# Editing a nanobody against the XisI protein

## The starting design and how it sits

The starting design is a nanobody (VHH) modelled against a largely helical face of the XisI protein from Cyanobacteriota. All structures and binding outcomes here are computational estimates, and none has been measured.

Target sequence: MDSHIIFYRECVKNFLGQYESLQDENSKIELIFDDERMRYMVLWVGWHKYKRIHQCAVHIDIVGDRILIQRNDTEDAIAEKLVEMGISQENILMSFIHPQHQDYEEKEVGVVAAIANAN

Starting nanobody: EVQLVESGGGVVQPGGSLRLSCAASGFTIKDYNMIWYRQAAGIERELIASISVKGILLYVKSVKGRFTISRDNSENTMYLQMNSLRAEDTGLYYCATVEPDKSPRDNKFHWGQGTLVTVSS

Computed backbone of the complex, before any changes:
Amino acid sequence: MDSHIIFYRECVKNFLGQYESLQDENSKIELIFDDERMRYMVLWVGWHKYKRIHQCAVHIDIVGDRILIQRNDTEDAIAEKLVEMGISQENILMSFIHPQHQDYEEKEVGVVAAIANAN
Amino acid sequence: EVQLVESGGGVVQPGGSLRLSCAASGFTIKDYNMIWYRQAAGIERELIASISVKGILLYVKSVKGRFTISRDNSENTMYLQMNSLRAEDTGLYYCATVEPDKSPRDNKFHWGQGTLVTVSS
């Protein structure tokens, strides 16, 4: 595994680990970290009366040399925070925007930043 | 031109302490993300700690609370203070920095030669 991919993995896990102790009267955070497939999720899990709370708050994948933010249902600017930890902004993509709505094309050696115009 | 030289490794008993140094030349460490990695025999290289340009510290769970990364910009040197050492901390410790490229795949790591830490009774 390339050393920069190891760095990305540890940054993502460290950042998402901050959510581990969050809870409210109905639910708490469950972290699902799969280092083998490099899939990282933050779930709200609990009960509101008789209804099951099971909701993905954050879903981040590492694919090749890119970090794909599949879901961010938080108020944190996750991409910006990862950049502050030392990840190159060009490696971070917001994958929750359909490819047809992305207005970038890759023109240089590197990663297309999937910056959503329809955010 | 870019060089990193680790020092401070050695043999220590469990529960002991060591302080590793990473002396840098050819660049200014305050302007780059600096990283400590380690590699035990037969195991993939693992990240253990880093300090970003912005000063954000990262530690993996296995060392958090026991290891402290720091840098001295006047000496152009990064440090790793290792306390409460365990047998599983045995390995070759490398410091590294990343020289950015326009393509992230072409980012270039600069590595030291490593310094050996052996924790044994």

Numbering is sequential along each chain and follows no antibody scheme.

The binder's I35 and L47 rest against target F7, while binder L47, L58 and V60 gather around target E10. Near the target's N-terminus, binder Y37, F109 and W111 meet target S3. Binder N33, S52 and I56 cover the target stretch from E84 to G86. In CDR3, P104 lies against target N91, and R105 forms a salt bridge with target D65.

Each round makes one edit to the template, the best binder so far, and is ranked against it.

## CDR2 and its surroundings

Round 1 tries S50Y, which ranks far lower than the template. In CDR2, S50 only grazes target F7, and with tyrosine there the binder has no reliable predicted pose. A light contact can look like room to grow, but this space is probably too tight for a ring.

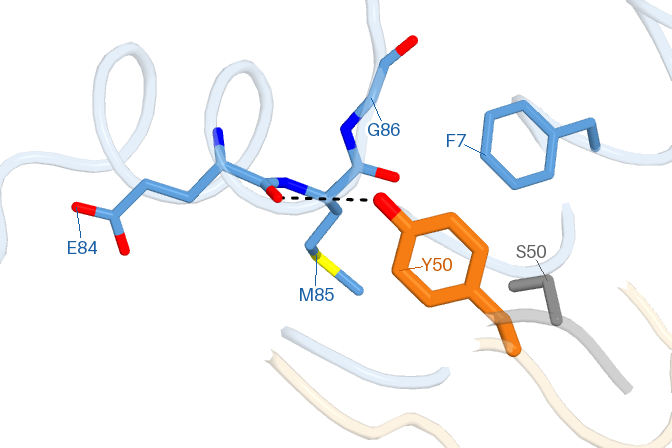
S50Y, with the old side chain in gray, the new one in orange, and target F7, E84, M85 and G86 in blue. Dashes in these pictures mark polar contacts in a single prediction; some don't hold up in repeat predictions, and the text doesn't count them.

In round 2, I56N underperforms badly in silico. The CDR2 isoleucine lies against target E84 and M85, whereas the asparagine variant cannot be placed with confidence. A polar amide is likely a poor substitute for hydrocarbon beside a methionine.

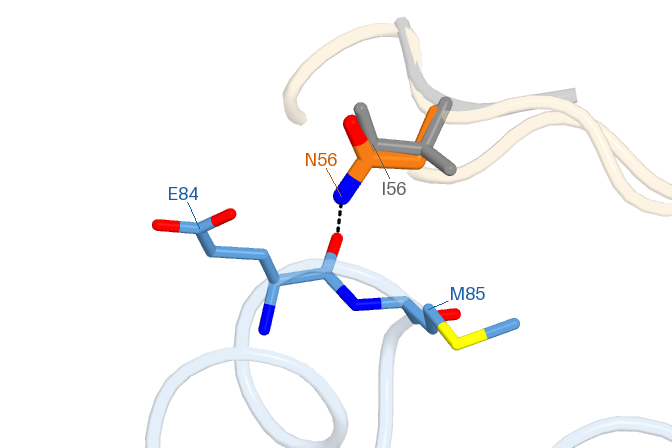
I56N beside target E84 and M85.

Round 3 makes the CDR3 edit K102E, and the design ranks lower. The lysine has no lasting contact with the target, and the variant's pose is uncertain, so contacts do not explain the drop. Reversing a charge may matter at longer range or disturb the loop.

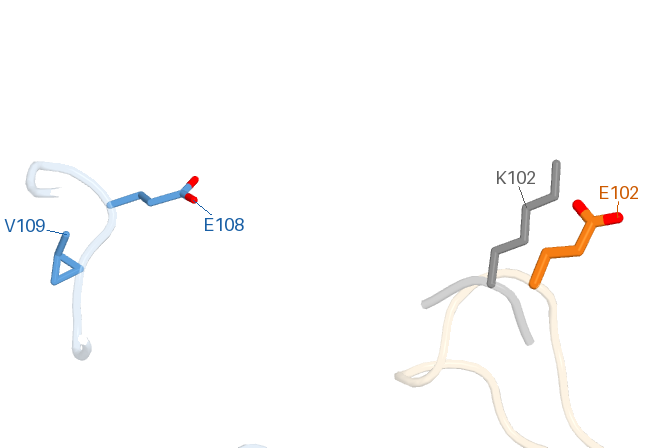
K102E with target E108 and V109.

S52T, in round 4, ranks far lower. The CDR2 serine hydrogen-bonds to the backbone of target E84 and sits against target M85. Threonine keeps the hydroxyl yet yields no dependable pose, which suggests that its extra methyl group crowds the site or turns the hydroxyl away.

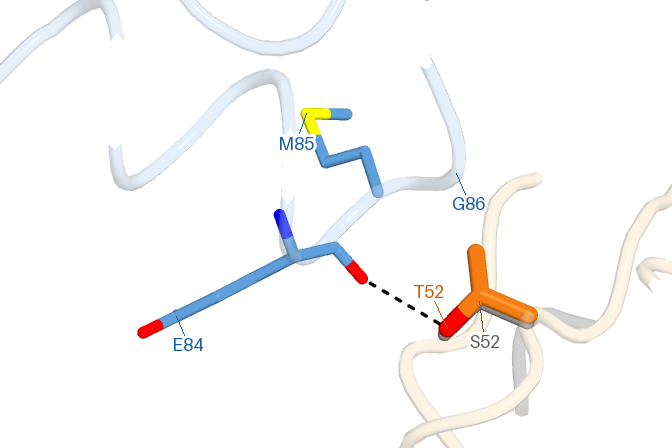
S52T near target E84, M85 and G86.

Round 5 tests L58M, which ranks about level with the template. The CDR2 leucine touches target E10, C11 and N14. Methionine keeps these partners and also reaches target F7 and M85, but binder R105 loses its salt bridge with target D65. Gain and loss may cancel, and the template keeps leucine.

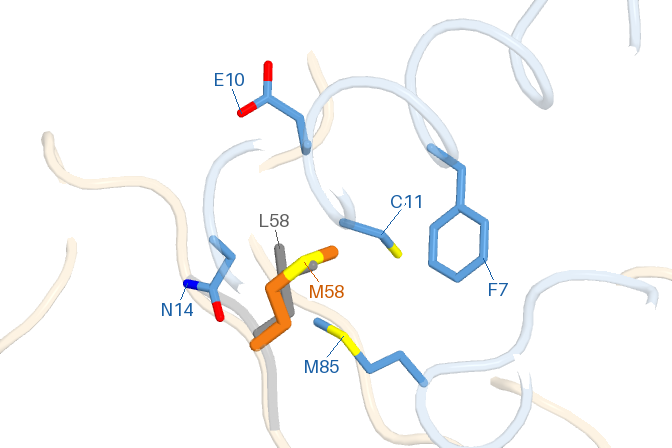
L58M among target F7, E10, C11, N14 and M85.

With L58H in round 6, the design ranks far lower. Leucine's fit along the target helix gives way to an unresolved pose. Since methionine is tolerated, the site seems to suit a pliable nonpolar chain better than a rigid, polar ring.

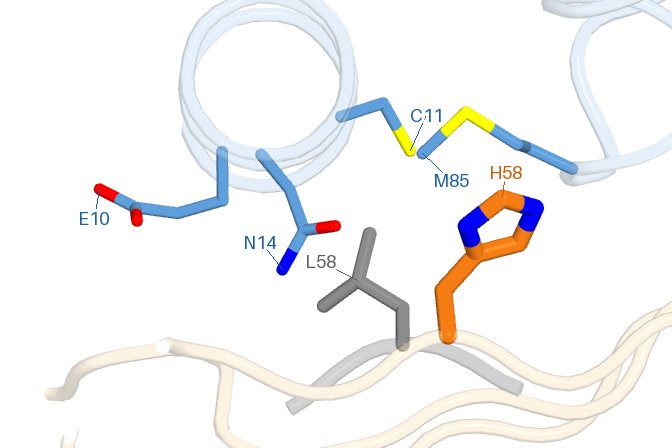
L58H with target E10, C11, N14 and M85.

Round 7 introduces K54G, which underperforms by a wide margin. This CDR2 lysine only brushes target E84, yet the glycine variant has no convincing placement. The positive charge may complement the glutamate, or glycine may loosen the loop that presents binder S52 and I56.

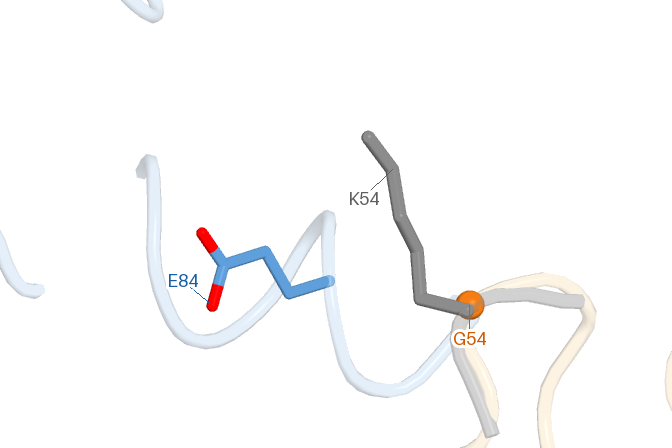
K54G next to target E84.

## CDR3 and the helical face

In round 8, S103H leaves the ranking essentially unchanged. Neither serine nor histidine at this CDR3 position holds a contact with the target, which may explain the tolerance. The salt bridge from binder R105 to target D65 disappears without evident cost. The edit is not carried forward.

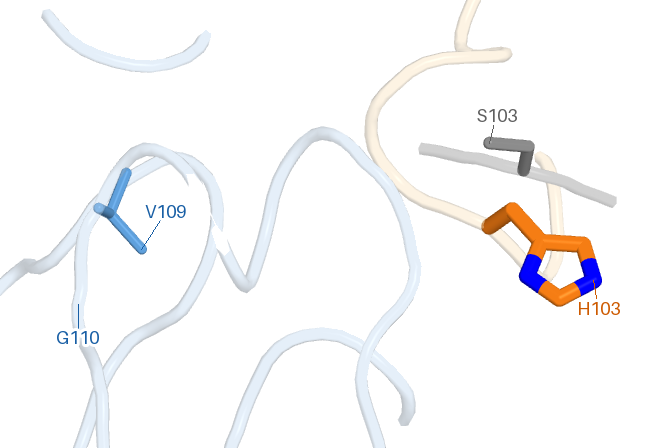
S103H with target V109 and G110.

I35R, the edit in round 9, ranks far below the template. The CDR1 isoleucine gives target F7 a nonpolar surface to rest on, and no trustworthy pose emerges with arginine. Burying a long, charged side chain against that ring is probably costly in both space and lost hydration.

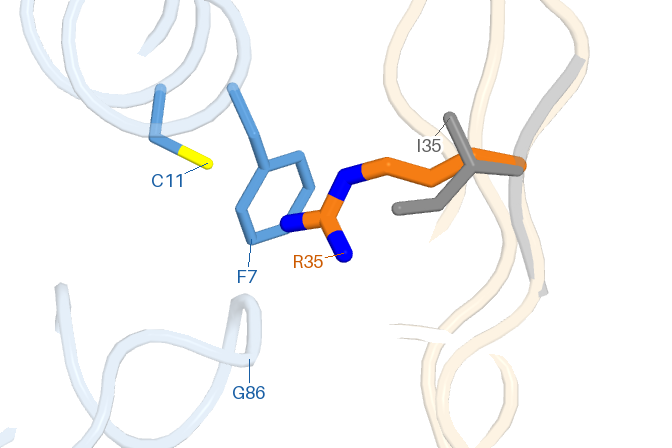
I35R, with the variant laid onto the earlier design's pose, near target F7, C11 and G86.

Round 10 tries I56R, and it underperforms heavily in silico. Arginine could in principle pair with target E84, but isoleucine's contacts with target E84 and M85 give way to an uncertain pose. Together with I56N, this points to a need for nonpolar packing here.

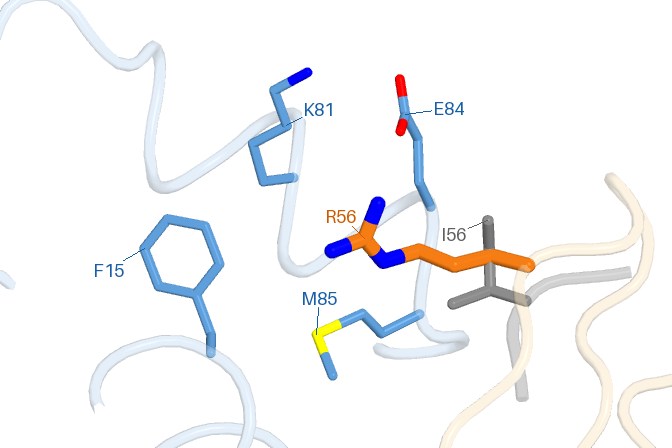
I56R with target F15, K81, E84 and M85.

Round 11 tests P100K, which ranks higher. Neither the proline nor the lysine keeps in touch with the target, so the contacts offer no explanation. Removing proline may free the CDR3 backbone, or the added positive charge may suit a site rich in acidic residues. The P100K design becomes the template.

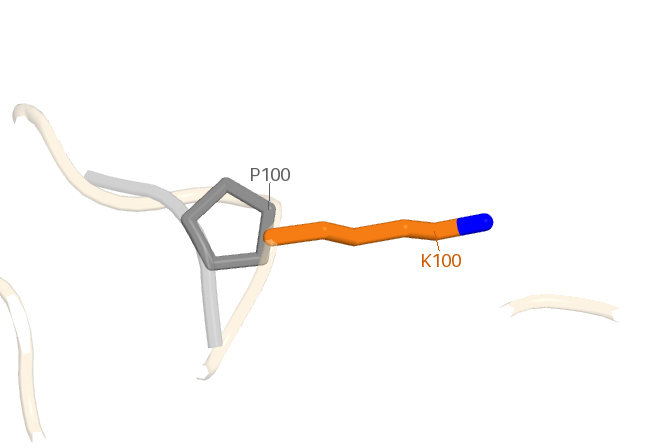
P100K, with no target residue close enough to be drawn.

## Around target D65, F7 and G86

In round 12, R105N ranks far lower than the new template. The CDR3 arginine forms a salt bridge with target D65, despite lying near the like charge of target R66. Asparagine is short and neutral, so it cannot make that pairing, and the variant has no well-defined pose.

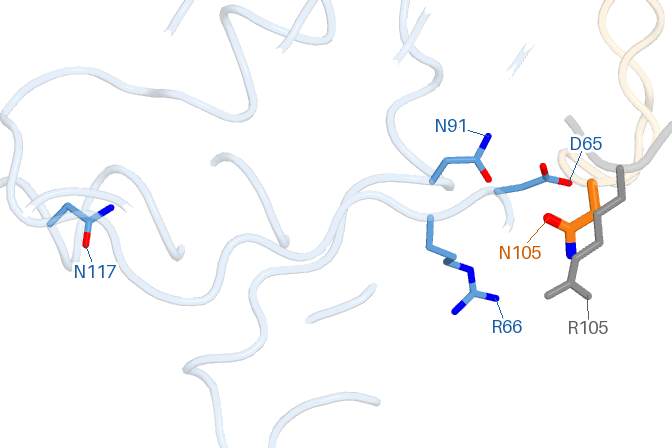
R105N with target D65, R66, N91 and N117.

Round 13 brings L57K, which underperforms sharply. This CDR2 leucine has no persistent target contact, and the lysine variant cannot be placed reliably, leaving the cause open. The leucine may support the nanobody's own structure between I56 and L58, both of which meet the target.

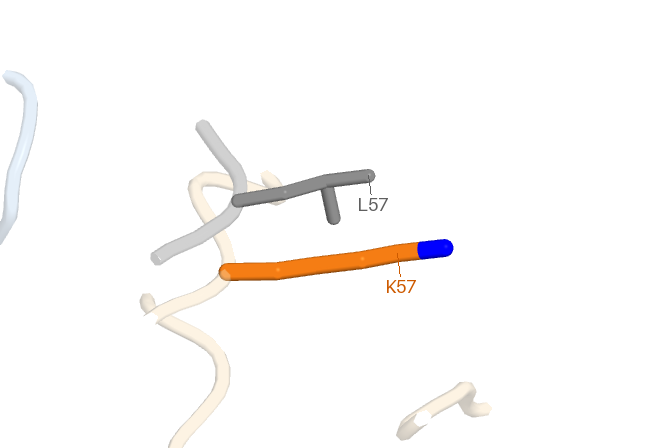
L57K, with no target residue near enough to show.

R105Q, in round 14, ranks far lower. Glutamine reaches farther than asparagine, but it too gives up the salt bridge to target D65 and leaves the pose in doubt. Both edits suggest that arginine's charge or length matters. The bridge alone may not be the reason, since rounds 5 and 8 lose it without falling in rank.

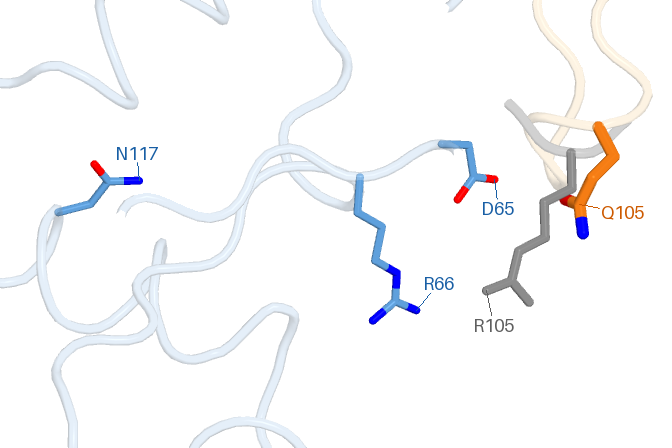
R105Q with target D65, R66 and N117.

Round 15 makes S50L, and the design ranks far below the template. Leucine might seem a better partner than serine for target F7, but no credible pose results. With aromatic and aliphatic replacements faring alike, size is the likeliest problem.

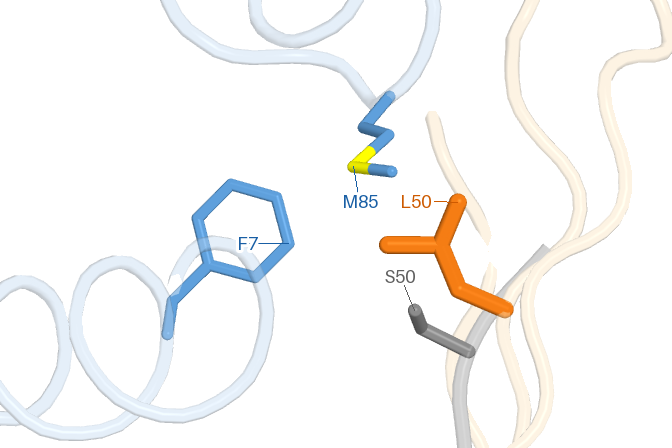
S50L near target F7 and M85.

In round 16, N33F greatly underperforms in silico. The CDR1 asparagine nestles against target G86 and hydrogen-bonds to its backbone, while the variant's placement is unclear. Glycine leaves its backbone accessible to a small polar partner, and phenylalanine probably intrudes there while offering no equivalent bond.

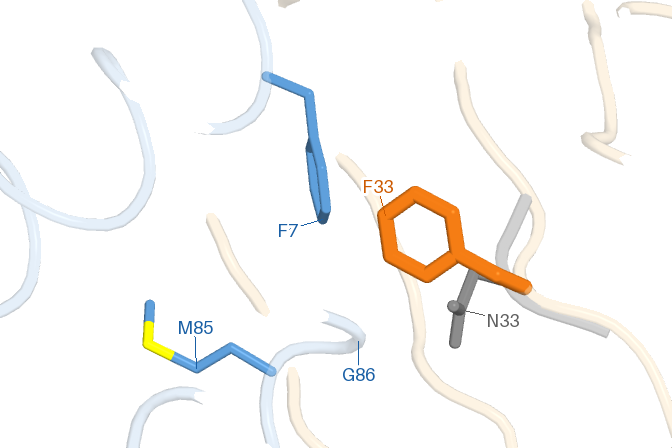
N33F with target F7, M85 and G86.

## CDR3 along the target's surface

Round 17 tries P104G, which outperforms the template in silico. Proline's contact with target N91 is replaced by a hydrogen bond from the glycine backbone to target S88. Nearby, binder R105 now leans on target E90, and binder D106 hydrogen-bonds to target Y8 and the backbone of target S88. Glycine's flexibility plausibly lets the loop settle closer. The edit joins P100K in the template.

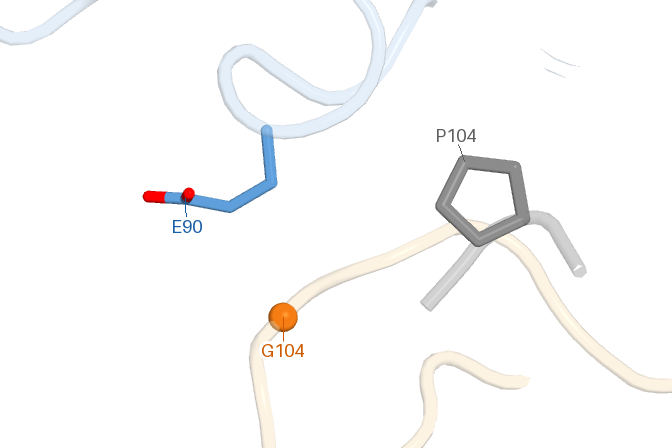
P104G, with the old binder laid onto the new pose, near target E90.

With F109D in round 18, the design ranks higher. The CDR3 phenylalanine rests against target S3 and H4. Aspartate keeps those contacts and adds hydrogen bonds to the backbone of both residues and to the side chain of H4. Backbone NH groups at the start of a helix often welcome a carboxylate, which may outweigh the like charge of nearby target D2.

Elsewhere, binder S50 settles against target F7 and binder D106 against target Y8, while binder N107 loses a backbone hydrogen bond to target H4. The edit is carried forward.

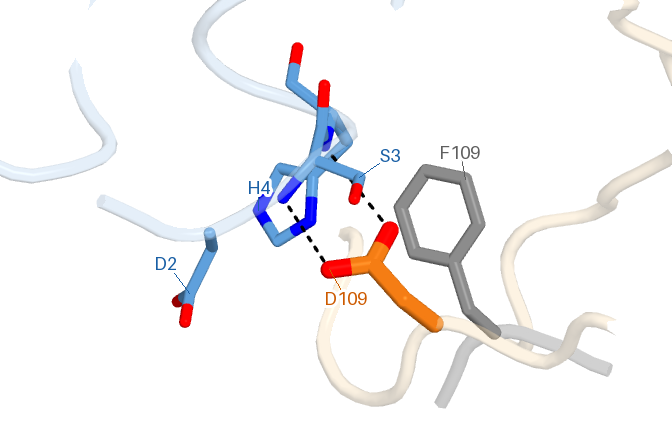
F109D beside target D2, S3 and H4.

## The whole interface

The best design overall combines P100K, P104G and F109D. It ranks far higher than the starting design, and its interface is predicted with confidence.

Final nanobody: EVQLVESGGGVVQPGGSLRLSCAASGFTIKDYNMIWYRQAAGIERELIASISVKGILLYVKSVKGRFTISRDNSENTMYLQMNSLRAEDTGLYYCATVEKDKSGRDNKDHWGQGTLVTVSS

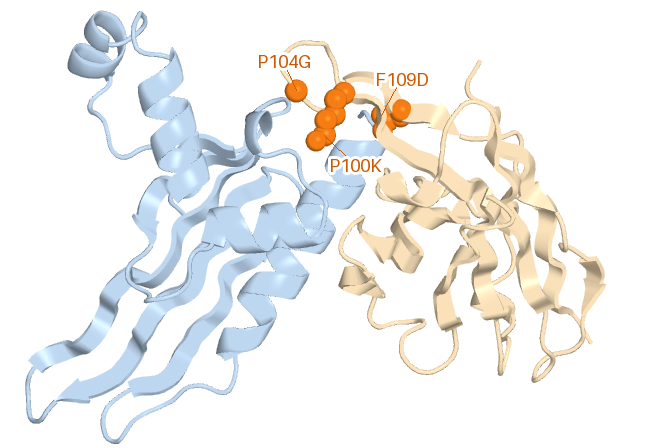
The whole final complex, with the target in pale blue, the binder in pale orange, and side chains that differ from the start as orange spheres.

Across the target's helices, the predictions favor moderately sized nonpolar side chains: binder I35 and L47 against target F7, binder I56 against target M85, and leucine or methionine at binder position 58 along target E10, C11 and N14. Beside these they favor small polar residues, with binder S50 next to target F7, and binder N33 and S52 bonding to the target backbone at G86 and E84.

In CDR3, the predictions favor arginine at 105 facing target D65, and glycine at 104, which appears to let binder D106 reach target Y8 and S88. They prefer aspartate at 109 for hydrogen bonds to target S3 and H4, where the framework's Y37 and R45 also engage S3. Lysine at binder position 100 is favored without any clear contact.

The edits to avoid, by these predictions, are added bulk at binder positions 33, 50 and 52, polar or charged side chains at 35, 56 and 58, and neutral amides at 105. They also favor retaining binder K54, L57 and K102, since a residue that makes little contact with the target is not necessarily free to change.